A Worked Example: Fitting a Nanobody to a HicB-Related Protein

The target is a HicB-related protein from Enterobacterales; the chain shown may be only one domain of it. The binder is a nanobody, a single antibody domain that grips mainly through three loops, CDR1 to CDR3. Each chain is numbered sequentially from its first residue.

Target sequence: MSKPSAPNTLEIAGQPAVISYVSELGAFRGKFLGLAGYCDFVSDSIQGLKKEGVISLREYLDDCSAAGIEPYTK
Starting binder sequence: QVQLQESGGGLVQAGGSLRLSCAASGSISSIRWTGWYRQAPGKQRELLASITSGGGTNYADSVKDRFTISRDNAKNTVYLQINSLKPEDTAVYYCNSWIRGRDGTTASYWGQGTQVTVSS

In silico complex, binder last:
Amino acid sequence: MSKPSAPNTLEIAGQPAVISYVSELGAFRGKFLGLAGYCDFVSDSIQGLKKEGVISLREYLDDCSAAGIEPYTK
Amino acid sequence: QVQLQESGGGLVQAGGSLRLSCAASGSISSIRWTGWYRQAPGKQRELLASITSGGGTNYADSVKDRFTISRDNAKNTVYLQINSLKPEDTAVYYCNSWIRGRDGTTASYWGQGTQVTVSS
């Protein structure tokens, strides 16, 4: 069984994310690694995940900044 | 607690239109993705249309010229406009949304469904 660093990962905006298919949705989910909180994104296509990942990460970082919270794990 | 509720279904003659709504309520930070599905008796649930947080849309080939998905983020509501309805569109219509809650967790939520019945 491969680790997440194999073909099931992408780098989006300089941040690695694990990609999985969610059969109940019929869609792909990405979840960023190395963050203190949940920062995920969903799309019907891998190309769409890249766009949604950039958007989700920006929103996550903005939320952390507004709340005074450190966004990354140590 | 997050809940989804579909509305807008009903009985309509063939050729008619309905607008279905999927309203999310509760402690919501953002809706990351919404899919509209339908399930007719004895059939598997099928994905019809989806919309992402960034506004990207996708449609099943069977409905792409007749159905339109849209959203109103201020109301936490996703719509499905269903036009030129046919008897074979008769089904229970469901929405499912991937939602980030105010507690920072994420999960998918299903509504309970709204019935659409198309008479000839």

All structures and binding outcomes below are computed estimates, not measurements, and would need experimental confirmation.

The starting design sits on a patch of target strands, helix and loops that mixes greasy and acidic residues. In CDR1, binder W33 packs on target L25, A27 and V42 and hydrogen-bonds to D44, while R32 forms a salt bridge with E59. In CDR2, S50 hydrogen-bonds to D44, T52 contacts S43 and E52, and the backbones of S53 and G54 hydrogen-bond to E52. In CDR3, W98 packs on L25, R29 and V42 and hydrogen-bonds to D40, R100 hydrogen-bonds to S56, and T106 contacts D40. Framework residue Y37 also reaches L25.

Each step makes one change to the best design so far, the incumbent. Try to predict each outcome before reading on.

Step 1. The change is S to Q at position 50, in CDR2. The serine is small and hydrogen-bonds to target D44. For the Q variant, we'd expect binding to be far weaker than the incumbent's, so the starting design stays. The model finds no dependable placement for Q50, so its contacts cannot be read. Glutamine's greater size may be the difficulty.

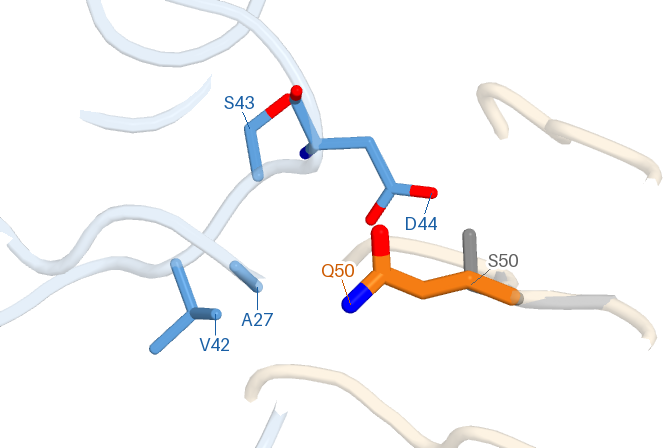
S to Q at position 50, laid onto the incumbent's pose, with the old side chain gray, the new one orange, and target A27, V42, S43 and D44 blue. The close-ups each come from a single predicted structure, whose polar contacts are dashed; a bond that most other predictions lack is treated as absent in the text.

Step 2. The change is R to L at position 100, in CDR3. The arginine hydrogen-bonds to target S56. Predicted outcome for this change: a large loss of affinity. The incumbent is unchanged. No reliable pose emerges for L100 either. Leucine has neither charge nor hydrogen-bonding groups in its side chain, which probably suits this polar spot poorly.

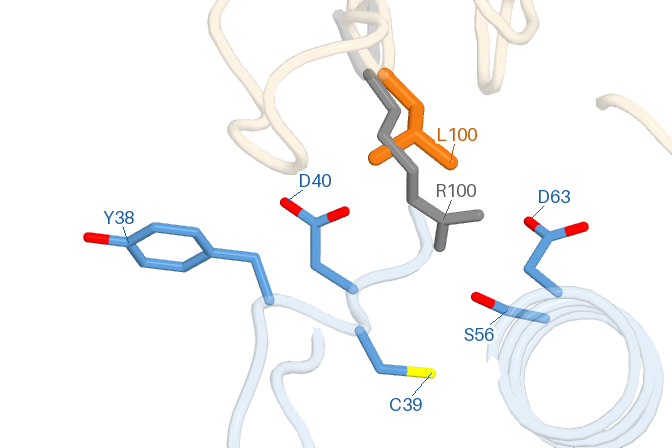
R to L at position 100, laid onto the incumbent's pose, with target Y38, C39, D40, S56 and D63.

Step 3. The change is S to E at position 50, where the serine still hydrogen-bonds to target D44. In the E variant, the modelled bond with the target is much weaker than in the incumbent, which is kept. The pose is again too uncertain to interpret. Glutamate is larger than serine, as glutamine is, and it also brings a negative charge towards an acidic residue; either could contribute.

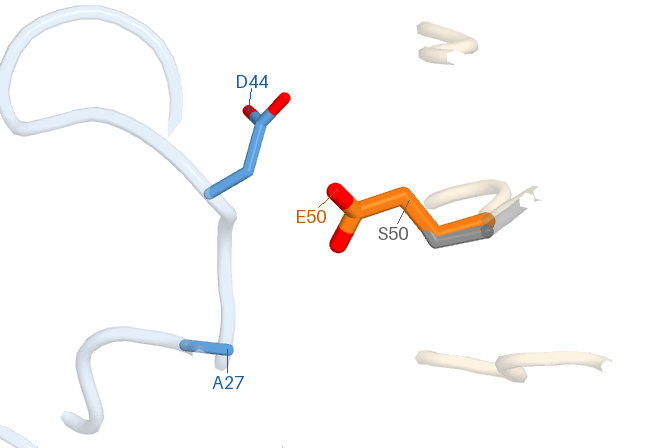
S to E at position 50, with target A27 and D44.

Step 4. The change is S to R at position 53, in CDR2. The serine's backbone hydrogen-bonds to target E52, and its side chain has no listed role. In this model, the change appears to leave the binder better at binding the target, and the R53 design becomes the incumbent. R53 now forms a salt bridge with E59, in place of the backbone bond to E52. The likely reason is charge: a positive side chain meets an acidic part of the target.

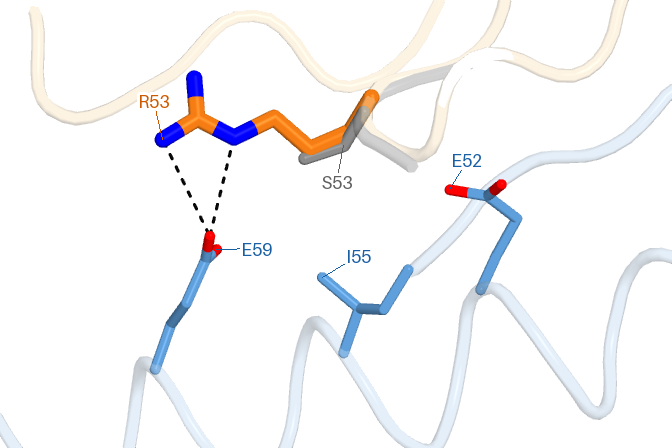
S to R at position 53, with target E52, I55 and E59.

Step 5. The change is S to Q at position 50 once more, now with R53 present. S50 hydrogen-bonds to target D44 as before. The change is likely a serious setback, by this prediction, and the incumbent stands. The binder shifts on the target, and Q50 finds no lasting contact. Hydrogen bonds from W33 to D44 and from W98 to D40 disappear, as does T52's packing on S43. Size again seems a plausible cause, since glutamine can hydrogen-bond just as serine can.

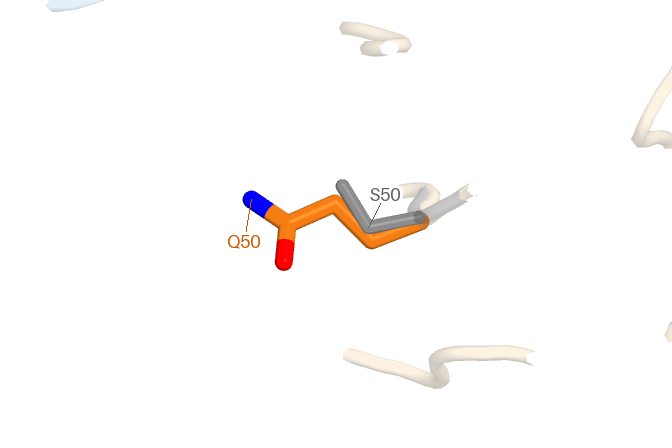
S to Q at position 50 in the R53 background, with the old binder laid onto the new pose; no target residue is close enough to be drawn.

Step 6. The change is G to I at position 104, in CDR3. The glycine only grazes target Y38. So here's the deal with the I variant: it is predicted to bind the target worse, and the incumbent remains. Yet I104 gains contacts, packing on G37, Y60 and D63 and pairing backbone to backbone with Y38, while binder S29 hydrogen-bonds to D63. The contacts do not explain the loss; they show that more touching need not mean tighter predicted binding.

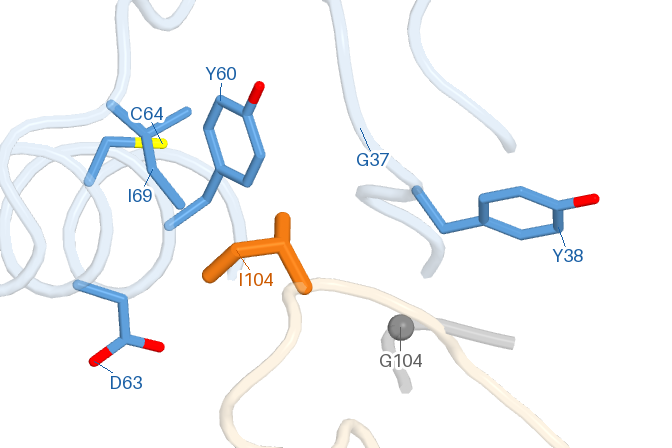
G to I at position 104, with target G37, Y38, Y60, D63, C64 and I69.

Step 7. The change is W to N at position 33, in CDR1. The tryptophan packs on target L25, A27 and V42 and hydrogen-bonds to D44. For the N variant, we'd expect binding to be far weaker than the incumbent's, which is retained. The binder takes up a different pose, and N33 has only a marginal contact with D63. A small polar side chain probably cannot replace a large aromatic one against this greasy patch.

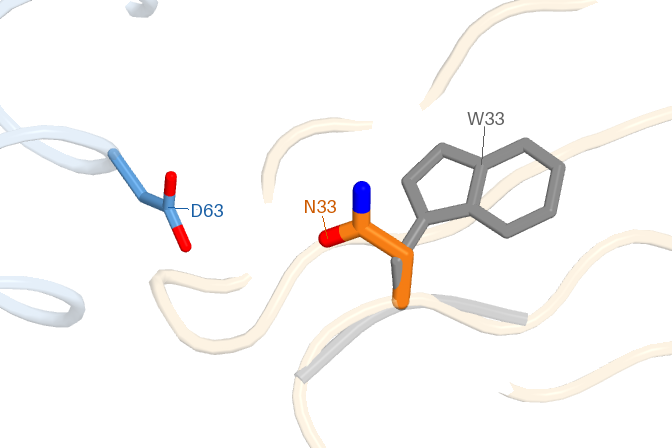
W to N at position 33, with the old binder laid onto the new pose and target D63 shown.

Step 8. The change is T to N at position 105, in CDR3. The threonine makes slight contact with target Y38. Predicted outcome for this change: a gain of affinity. The N105 design is the new incumbent. N105 itself touches Y38 no more than the threonine did. Elsewhere, Y37 and N96 pack on L25, and W110 hydrogen-bonds to E24. Nothing at position 105 accounts directly for the gain.

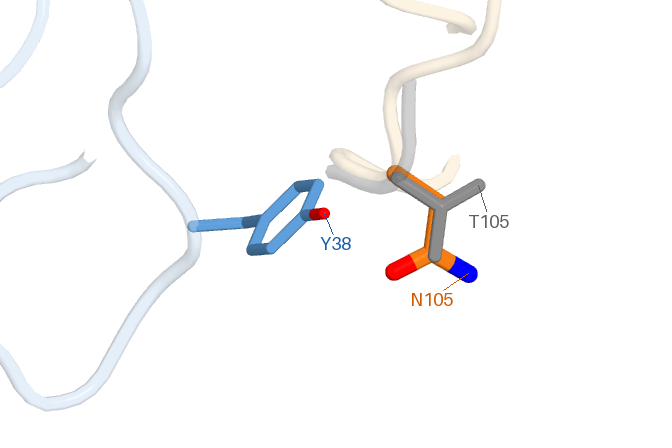
T to N at position 105, with target Y38.

Step 9. The change is G to L at position 55, in CDR2. The glycine has no lasting contact with the target. In the L variant, the modelled bond with the target is much weaker than in the incumbent, which carries on. L55 only brushes E52. The backbone of G54 gains a hydrogen bond to K51, but Y37 and N96 lose their packing on L25, and W110 loses its packing on E24. Leucine's added bulk may be poorly tolerated here.

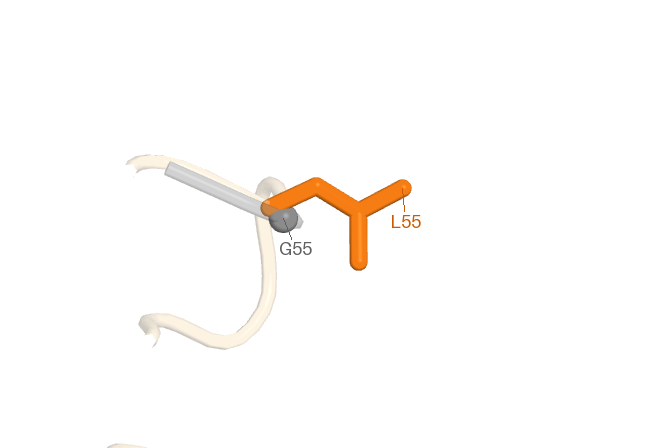
G to L at position 55; no target residue is close enough to be drawn.

Step 10. The change is R to Y at position 100. In this incumbent the arginine has only light contact with target Y38. In this model, the change appears to leave the binder much worse at binding the target, so it is not kept. Y100 does pack on Y38, and T106 hydrogen-bonds to Y38, but R32 trades its salt bridge with E59 for one with D40, and packing on L25 is lost. Like leucine in step 2, tyrosine lacks arginine's positive charge, which may matter beside an acidic surface.

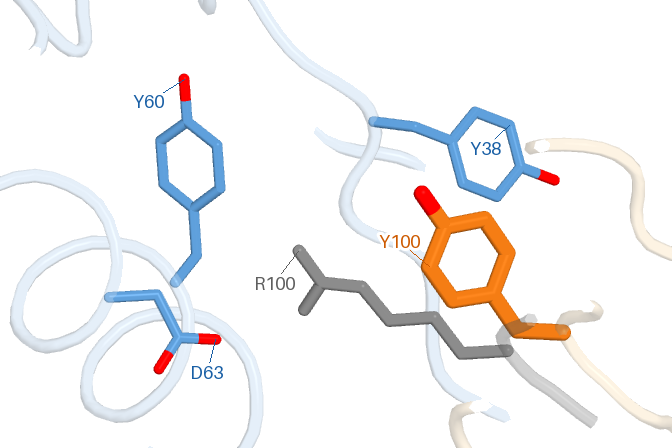
R to Y at position 100, with target Y38, Y60 and D63.

Step 11. The change is G to A at position 104, where the glycine just grazes target Y38. The change is likely a serious setback in predicted binding, and the incumbent holds. A104 touches Y38 as lightly as before, while Y37 and N96 lose their packing on L25 and W110 its hydrogen bond to E24. Alanine is smaller than isoleucine yet fares worse against its incumbent, so bulk alone does not explain this position.

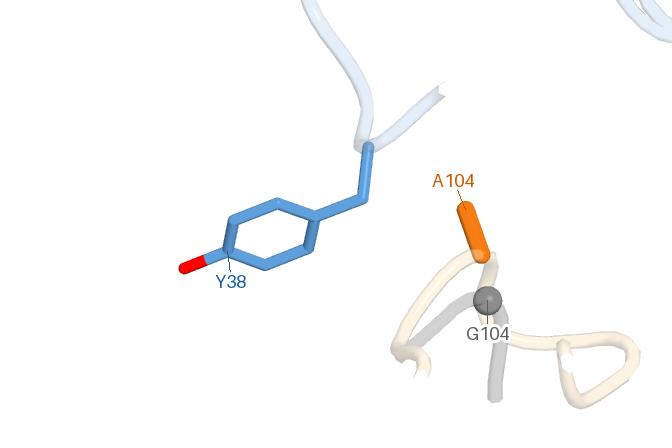
G to A at position 104, with target Y38.

Step 12. The change is T to Q at position 52, in CDR2. The threonine packs on target S43 and E52 and hydrogen-bonds to E52. So here's the deal with the Q variant: it is predicted to bind the target about the same, and the incumbent is not replaced. Q52 packs on the same two residues, with its hydrogen bond now to S43. One polar side chain appears to stand in for another.

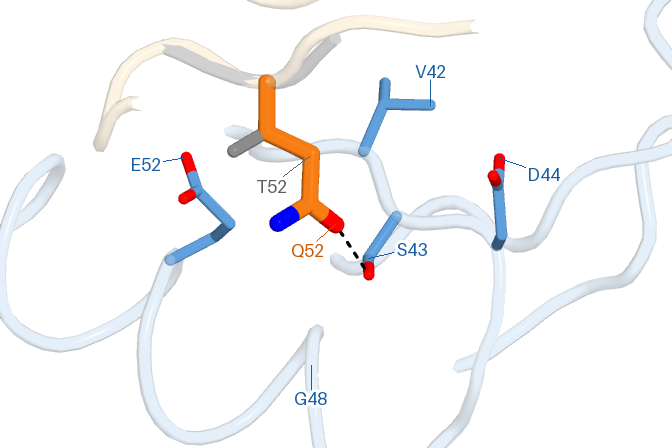
T to Q at position 52, with target V42, S43, D44, G48 and E52.

Step 13. The change is T to G at position 106, in CDR3. The threonine packs on and hydrogen-bonds to target D40. For the G variant, we'd expect binding to be stronger than the incumbent's, and it takes over as the incumbent. G106 hydrogen-bonds to Y38 through its backbone. R100 now packs on Y38 and hydrogen-bonds to the backbone of D40, and R32 packs on V42. Some contacts go, including Y37's packing on L25. Removing the threonine side chain may leave room for R100.

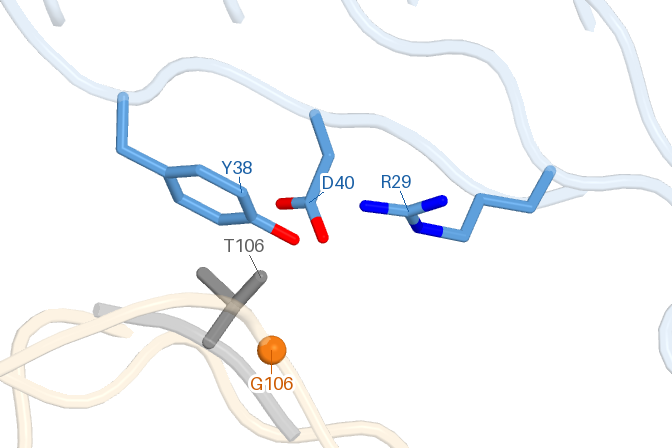
T to G at position 106, with target R29, Y38 and D40.

Step 14. The change is G to D at position 54, in CDR2. The glycine's backbone hydrogen-bonds to target E52. Predicted outcome for this change: a large loss of affinity. The incumbent survives. D54 keeps that backbone bond, adds a salt bridge with K51 and packs on I55, but it also sets a negative charge close to E52. That repulsion is a likely cost. R100's packing on Y38 and G106's backbone bond to Y38 are lost too.

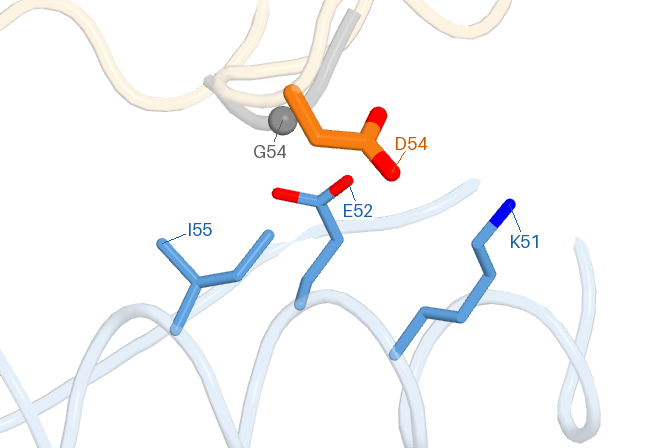
G to D at position 54, with target K51, E52 and I55.

Step 15. The change is T to A at position 52. The threonine again packs on target S43 and E52 and hydrogen-bonds to E52. In the A variant, the modelled bond with the target is about as strong as in the incumbent, which is kept. A52 packs only on E52, and small contacts shift elsewhere. With glutamine also neutral here, the threonine's own hydrogen bond seems to matter little.

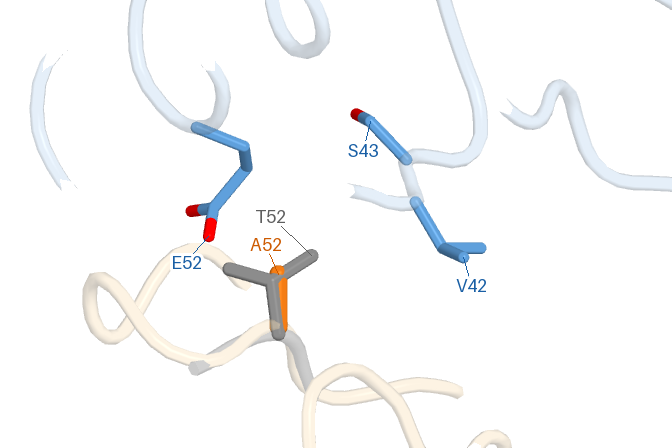
T to A at position 52, with target V42, S43 and E52.

Step 16. The change is W to L at position 98, in CDR3. The tryptophan packs on target L25, R29 and V42 and hydrogen-bonds to D40. In this model, the change appears to leave the binder much worse at binding the target, and it is dropped. L98 makes only faint contact with R29, D40 and V42, and both W33 and S50 lose their hydrogen bonds to D44. Leucine is greasy but smaller, and it cannot hydrogen-bond through its side chain.

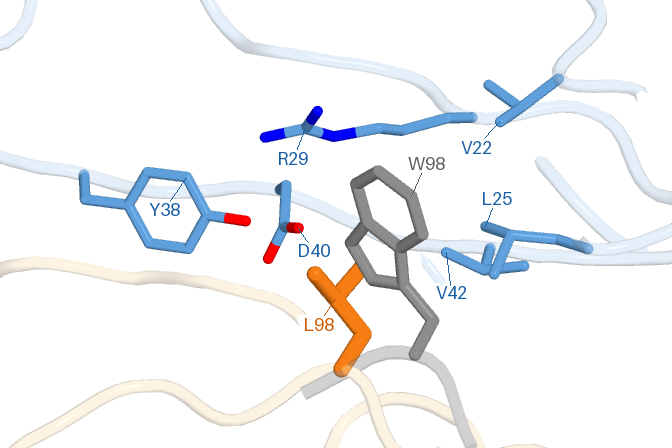
W to L at position 98, with target V22, L25, R29, Y38, D40 and V42.

Step 17. The change is N to R at position 58, in CDR2. The asparagine lightly touches target D44. The change is likely a wash in predicted binding, so the incumbent stays. R58 forms the salt bridge with D44 that opposite charges would suggest, but T52 loses its packing on S43 and W110 its hydrogen bond to E24. Those losses may offset the gain.

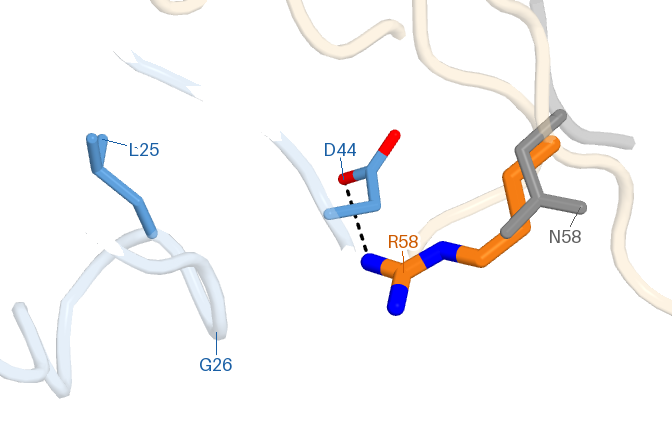
N to R at position 58, with target L25, G26 and D44.

Step 18. The change is N to F at position 105, where the asparagine has a slight contact with target Y38. So here's the deal with the F variant: it is predicted to bind the target about the same, and the incumbent is retained. F105 has no more than a slight contact with Y38 either. A large aromatic side chain gains little if it finds nothing to pack against.

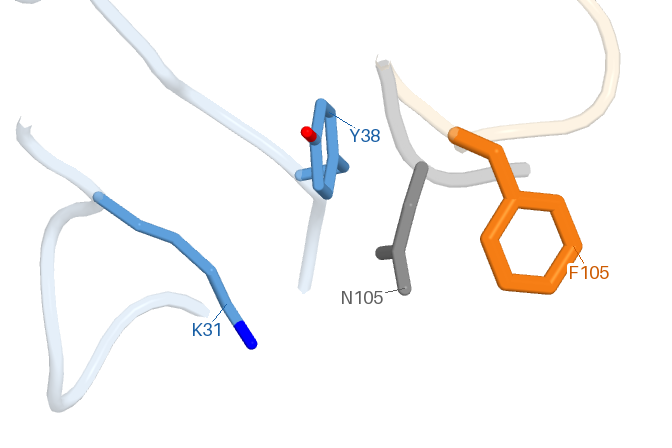
N to F at position 105, with target K31 and Y38.

Step 19. The change is N to W at position 96, in CDR3. The asparagine skims target E24 and L25. For the W variant, we'd expect binding to be weaker than the incumbent's, and the change is not adopted. W96 packs on both E24 and L25, but W110 loses its hydrogen bond to E24. That lost bond may contribute, though the contacts alone do not settle the matter.

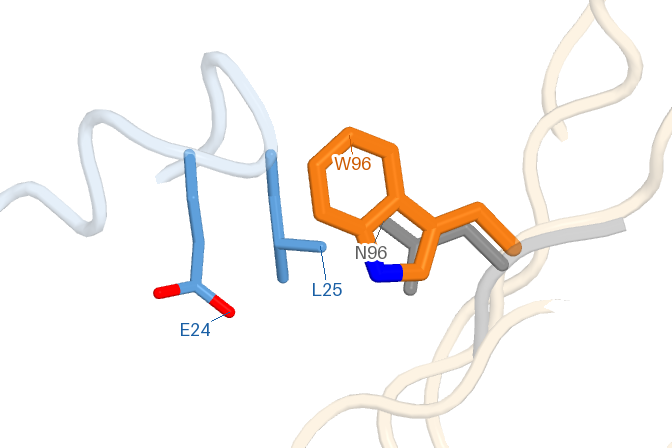
N to W at position 96, with target E24 and L25.

The best design overall is therefore the incumbent from step 13, carrying R53, N105 and G106. It is predicted to bind far better than the starting design.

Final binder sequence: QVQLQESGGGLVQAGGSLRLSCAASGSISSIRWTGWYRQAPGKQRELLASITRGGGTNYADSVKDRFTISRDNAKNTVYLQINSLKPEDTAVYYCNSWIRGRDGNGASYWGQGTQVTVSS

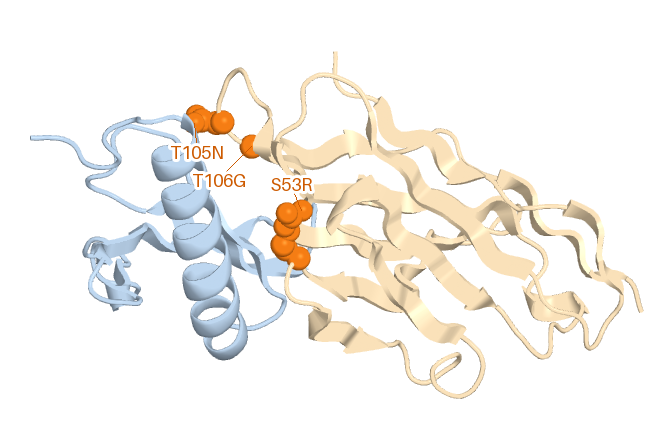
The whole final complex, with the target pale blue, the binder pale orange, and the side chains that differ from the start shown as orange spheres.

What this target wants from a binder

The predictions favor two large aromatic anchors. W33 and W98 cover the greasy patch of target L25, A27 and V42 while hydrogen-bonding to D44 and D40. Asparagine at 33 and leucine at 98 both fare far worse.

Around that patch the target is acidic, and well-placed positive charge is favored. R53 pairs with E59, as R32 does, and R100 pairs with D40 in the final model; neither leucine nor tyrosine replaces R100 well. Charge is no guarantee, though: arginine at 58 gains a salt bridge with D44 but no predicted affinity.

Position 50 favors a small polar residue. Serine bonds to D44, and both larger replacements tried are predicted to be far worse. Glycine is favored at 54, 55, 104 and 106, though only one replacement was tried at 54 and at 55, and the reason at 104 remains unclear. At 106, glycine is predicted to improve on threonine.

Other positions are more forgiving. At 52, threonine, glutamine and alanine come out about even. At 105, asparagine is favored over threonine, but phenylalanine matches it, so no particular chemistry is established there.

The things to avoid are negative charge near E52 or D44, bulk at position 50, and loss of either tryptophan. Extra contacts should not be trusted on their own: isoleucine at 104, tyrosine at 100 and tryptophan at 96 all add packing, yet all are predicted to weaken binding.